The problem at this site was how to cover exposed hydrophobic side chains on a β-sheet while also satisfying the backbone groups and charges of the loops around it. The target was a DUF3558 domain-containing protein from Pseudonocardiaceae, and the binder was a 63-residue helical miniprotein. All structures and changes in binding described here were predicted by computation, and none was measured.

Target sequence: MLTAACSGPTAGPTAEPAPPPPPQAAPPSAPPDQPAALPPACPLLPKPEAEALAGTPLVDGVESNPASPQCLYAGPTSGPVAQVEVFVGDGAKKFLDIDREHAHEFTEVPGIGEEAHAEDNAIFARVGRTWFAVRLVRLNDPARNAPALVTAATAVAGRL

Starting binder: QYFIFSDEQKEELMENMLKELRKIVKTADKKQIKRLKRQLRYLGRRFGDKQDEFEKEVDKILQ

The first round put methionine in place of the binder's Leu13 and tryptophan in place of Leu40, which had rested on the target's Thr77 and Leu139, respectively. Predicted binding was weaker. Both contacts survived and Trp40 also reached target Val81, but the binder's Glu12 and Asn16 lost contacts with the Thr77 loop, suggesting that the added bulk unsettled the first helix.

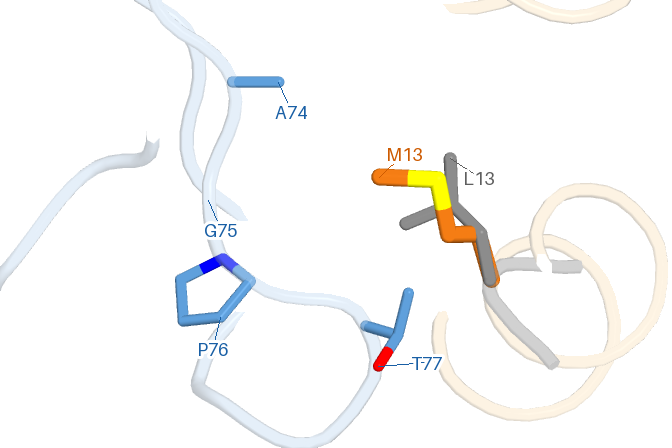
Methionine in place of Leu13 near target Thr77, with the old side chain gray, the new one orange and target residues blue. Here and below, any dashes link polar atoms that lie close in one sampled model; a bond that most other predictions lack is treated as absent in the text.

Next came arginine in place of both Gln39, which only grazed the target's Val137–Leu139 stretch, and Lys56, which had no steady contact. The pair ranked higher and became the current lead. From the second helix, Arg39 lay against target Asn121, Val137 and Pro142 and hydrogen-bonded to the backbone of Arg138 and Asn140. Arg56 still made no steady contact, so position 39 was the likelier contributor.

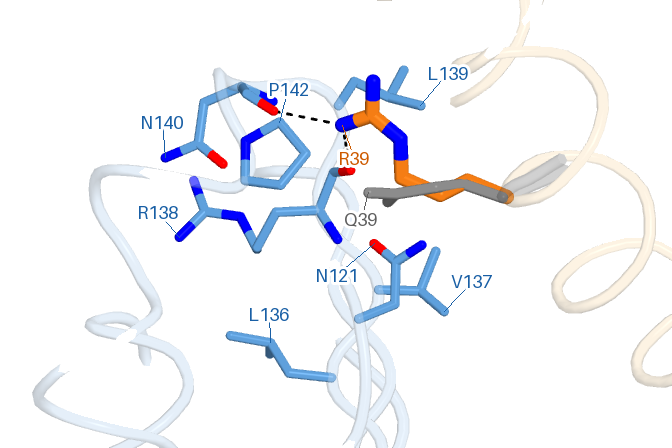
Arginine in place of Gln39, with target Asn121, Val137, Arg138, Asn140 and Pro142.

At the binder's N-terminus, asparagine went in place of Gln1 and isoleucine in place of Tyr2, both of which had brushed target Val62. Computed binding held steady, and the lead stayed. Neither newcomer engaged the target firmly, so probably little was traded.

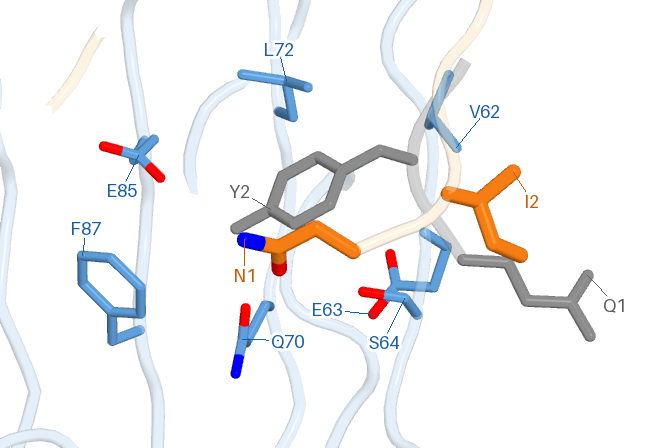
Asparagine and isoleucine in place of Gln1 and Tyr2, near target Val62 and Leu72.

Round four tried alanine in place of Glu12, a hydrogen-bond partner of target Thr77, and isoleucine in place of Leu21, at the fringe of target Leu139. This variant came out behind in the prediction. Ile21 remained peripheral, while alanine's methyl group could not replace the hydrogen bond, the most plausible cost.

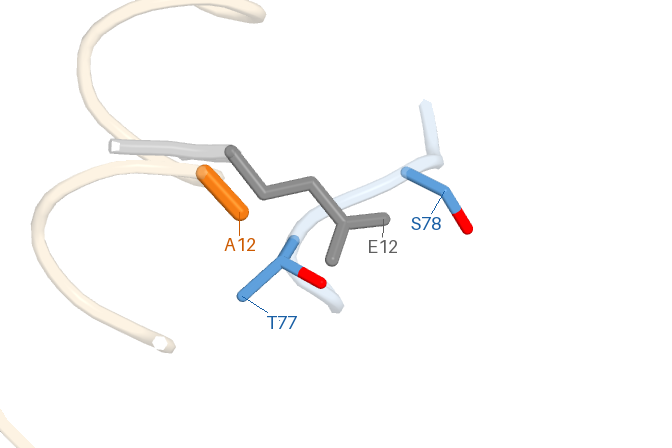
Alanine in place of Glu12, beside target Thr77 and Ser78.

Lysine was then tried in place of both Gln9, which skimmed target Thr77, and Leu13, which leaned on it. The ranking was essentially unchanged. Lys13 kept that contact and hydrogen-bonded to the backbone of target Gly75 and Pro76, but the binder's Phe5 left Thr77, perhaps cancelling the gain.

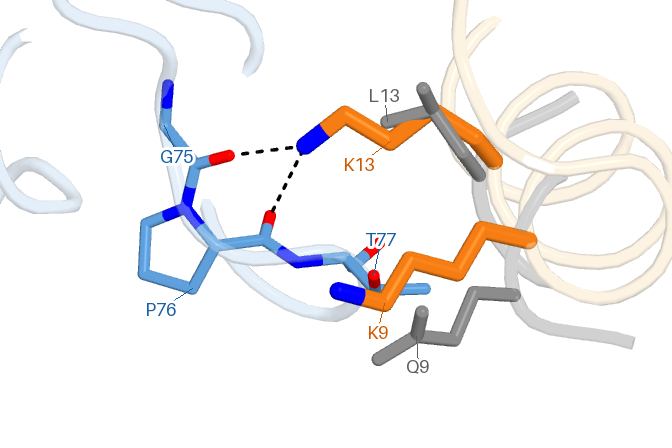
Lysine in place of Gln9 and Leu13, by target Gly75, Pro76 and Thr77.

Round six put phenylalanine in place of Glu20 and glutamate in place of Leu43. Glu20 had hydrogen-bonded to the target's Val81 backbone and touched Leu139, while Leu43 had covered Val81, Gln83 and Val137. The design ranked far worse, and no reliable pose emerged. Either removing a polar partner or pushing a charge against valines could have been responsible.

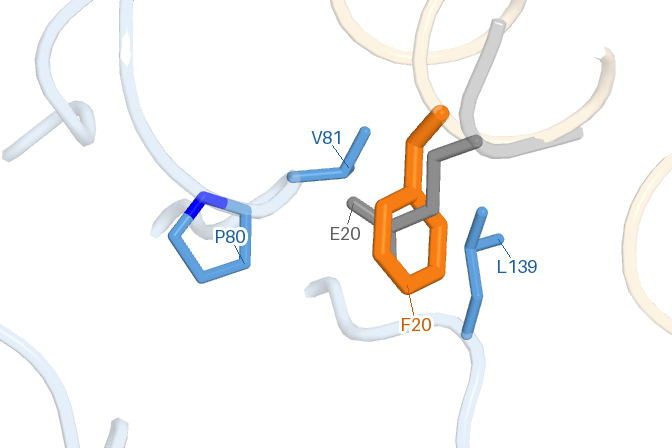
Phenylalanine in place of Glu20, with target Pro80, Val81 and Leu139.

Isoleucine in place of Phe3, which by then had no steady contact, was paired with glutamine in place of Arg46, which touched target Ala74 and Gln83 and hydrogen-bonded to the Ala82 backbone. Computed binding went up, and this became the current lead. Both new residues touched the target only lightly, although the binder's Ile24 regained target Leu139. The contacts did not clearly explain the gain.

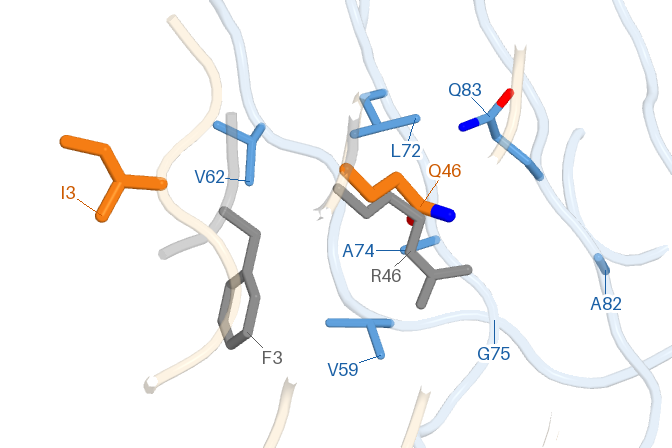
Isoleucine and glutamine in place of Phe3 and Arg46, near target Val62, Leu72, Ala74 and Gln83.

Round eight put glutamine in place of Arg39, with its bonds to the target's Arg138 and Asn140 backbone, and isoleucine in place of Tyr42, which lay on target Arg135 and Val137. The prediction was level with the lead, which was kept. Gln39 made the same backbone bonds and Ile42 preserved tyrosine's contacts, suggesting that neither arginine nor a ring was indispensable. The binder's Glu20 lost its hydrogen bond, while others formed elsewhere.

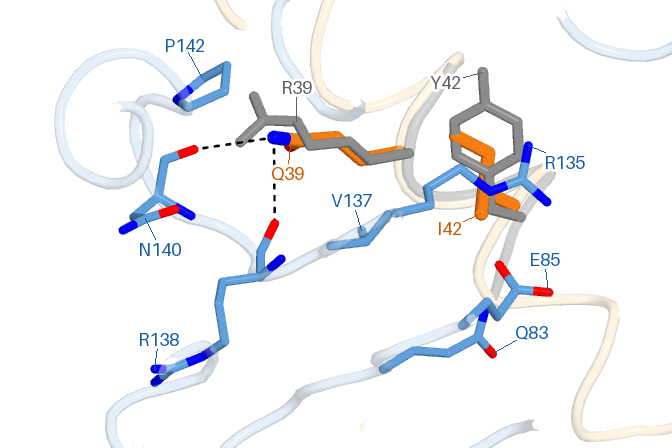
Glutamine and isoleucine in place of Arg39 and Tyr42, with target Arg135, Val137, Arg138 and Asn140.

Aspartate in place of Gln1, which just reached target Ser64, came with isoleucine in place of Glu20, the partner of target Val81. Predicted binding was far weaker, with no dependable pose. As in round six, a hydrophobic residue at position 20 faced backbone it could not hydrogen-bond to, a likely but unisolated cause.

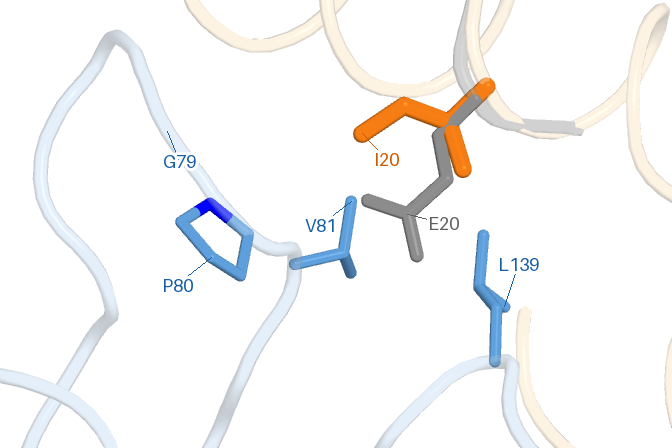
Isoleucine in place of Glu20, laid onto the earlier design's pose by target Val81 and Leu139.

Round ten placed arginine in place of Gln32, which had no steady contact, and phenylalanine in place of Arg35, which formed a salt bridge with target Asp120. It ranked far lower. Arg32 reached the target's Leu139 backbone and Phe35 met Asp120 and Pro142, but a ring could not pair with the carboxylate. The binder's Arg39 also moved near target Arg135, possibly adding repulsion.

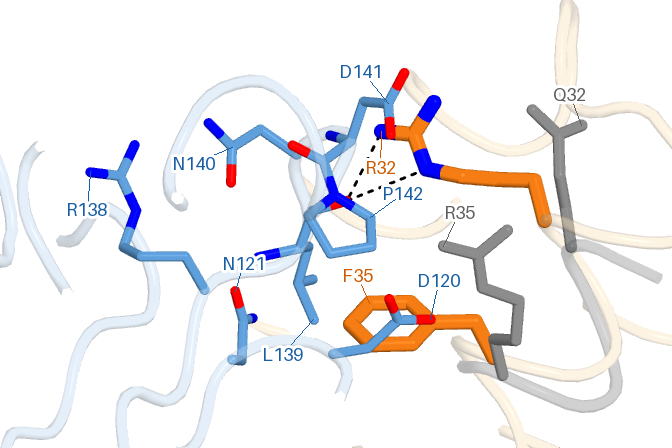
Arginine and phenylalanine in place of Gln32 and Arg35, near target Asp120, Leu139 and Pro142.

Methionine went in place of Phe5, which sat on target Val59, Ala74 and Thr77, and phenylalanine in place of Leu43, over target Val81 and Val137. Computed binding went down sharply. Phe43 retained leucine's partners, whereas Met5 only skimmed Thr77. The vacated patch was a likely cause, though crowding at position 43 may have contributed.

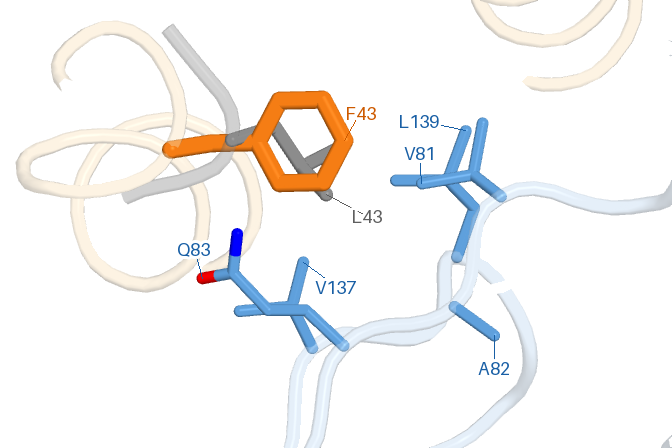
Phenylalanine in place of Leu43, against target Val81, Gln83 and Val137.

Round twelve tried tryptophan in place of Leu40, loosely touching target Leu139, and phenylalanine in place of Gln46, loosely touching target Leu72, Ala74 and Gln83. The variant fell far behind in the prediction and had no trustworthy pose. The rings may have been too large, and Trp40 had also featured in the first round's decline.

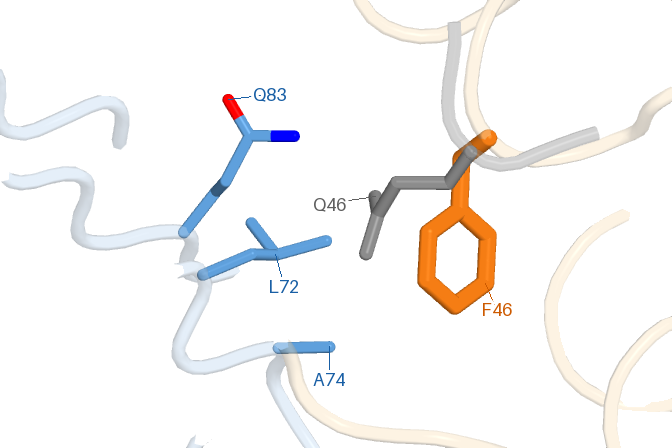
Phenylalanine in place of Gln46, laid onto the earlier design's pose by target Leu72, Ala74 and Gln83.

Methionine in place of Leu36, a neighbor of target Leu139, accompanied glutamate in place of the lightly engaged Gln46. The design ranked about the same and was not carried forward. Met36 kept the contact, while Glu46 settled on target Leu72 but approached the like-charged Glu85, so the effects may have offset each other.

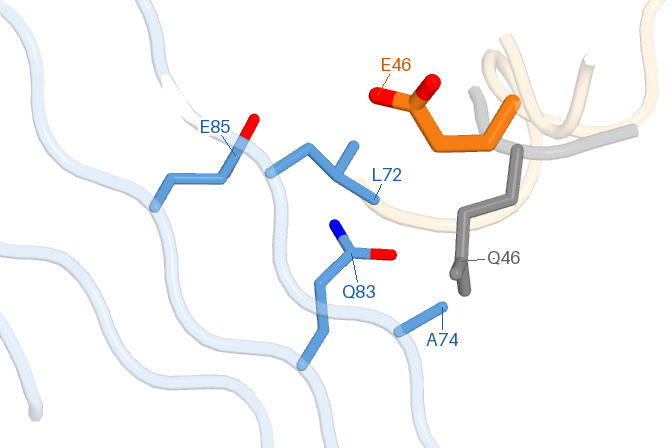
Glutamate in place of Gln46, near target Leu72 and Glu85.

Round fourteen put tryptophan in place of Asn16, which had contacted the target's Thr77–Gly79 loop, and aspartate in place of Glu20, beside target Val81. It ranked worse. Trp16 spread across the loop and Asp20 kept the backbone bond, but the binder shifted, parting its Phe5 from target Ala74 and breaking Glu12's bond to Thr77. The broader coverage apparently did not repay that displacement.

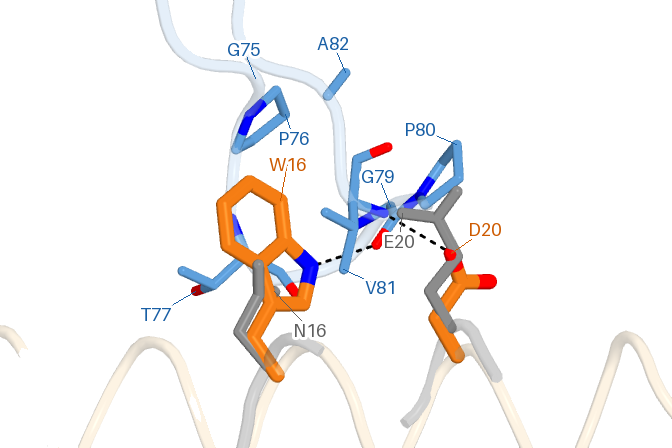
Tryptophan and aspartate in place of Asn16 and Glu20 near target Thr77 and Val81, with the old binder laid onto the new pose.

Next, methionine went in place of Tyr2, which now hydrogen-bonded to target Gln70 and rested on Leu72, and isoleucine in place of Phe5, on the target's Val59 patch. Predicted binding was much weaker. Neither replacement held a steady contact, suggesting that the N-terminal loop had lost its grip.

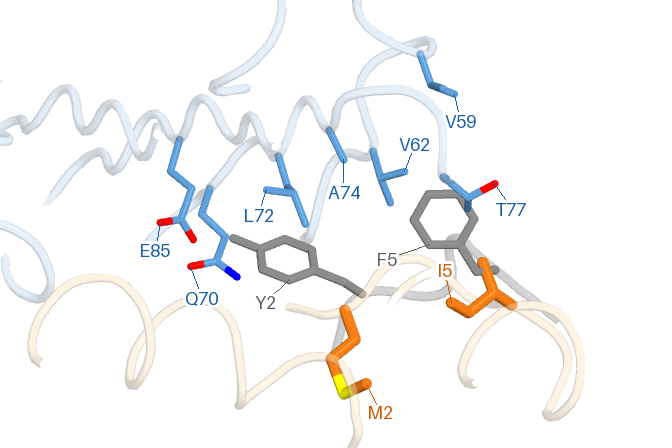
Methionine and isoleucine in place of Tyr2 and Phe5, near target Val59, Gln70, Leu72 and Ala74.

Round sixteen tried tyrosine in place of Phe5, on that same patch, and glutamate in place of Gln9, which lay against target Thr77. The pair ranked lower. Tyr5 kept Thr77 but lost Val59 and Ala74, and Glu9 made only glancing contact. Like methionine and isoleucine, tyrosine seemed to fit the patch less well than phenylalanine.

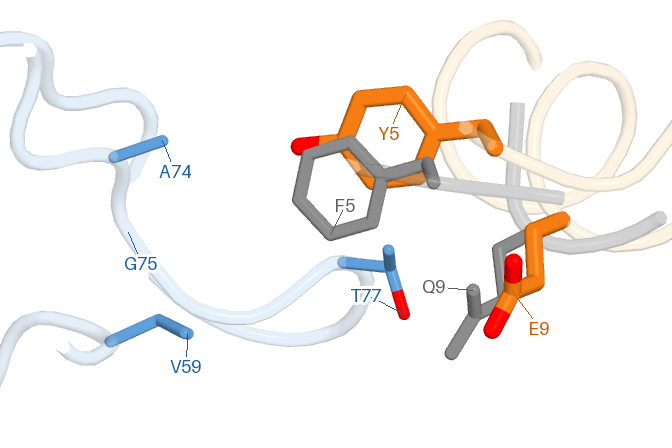
Tyrosine and glutamate in place of Phe5 and Gln9, near target Val59, Ala74 and Thr77.

The best design overall came from round seven and carried Ile3, Arg39, Gln46 and Arg56. It ranked far better than the start, with a confidently predicted interface.

Final binder: QYIIFSDEQKEELMENMLKELRKIVKTADKKQIKRLKRRLRYLGRQFGDKQDEFEREVDKILQ

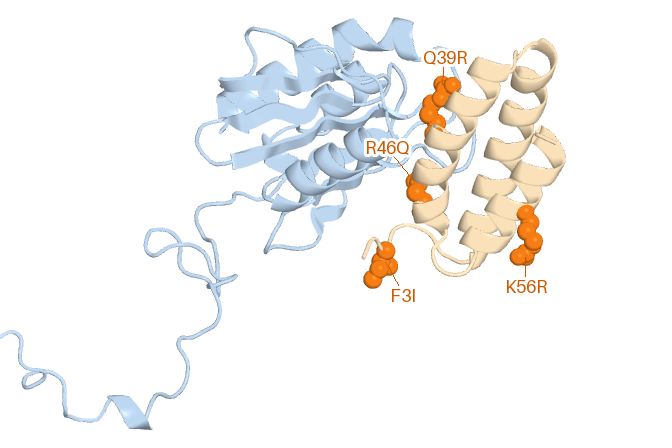
The final complex, with the target pale blue, the binder pale orange and side chains differing from the start as orange spheres.

Because swaps came in pairs, preferences at single positions remained inferences. The predictions favored phenylalanine at binder position 5, over target Val59 and Ala74, supported by Tyr2. Along the first helix they favored polar partners for the target's Thr77–Val81 loop: Glu12, Asn16 and Glu20. On the second helix they favored Leu43 over target Val81 and Val137, a hydrophobic residue at 36 against Leu139, Arg35 opposite Asp120, and a hydrogen-bond donor at 39 for the Arg138 and Asn140 backbone. Positions 42 and 46 allowed some latitude. The changes to avoid, by these predictions, were hydrophobic residues at 20, a charge at 43, any of the tested replacements for Phe5, and large rings at 16, 35, 40, 43 or 46.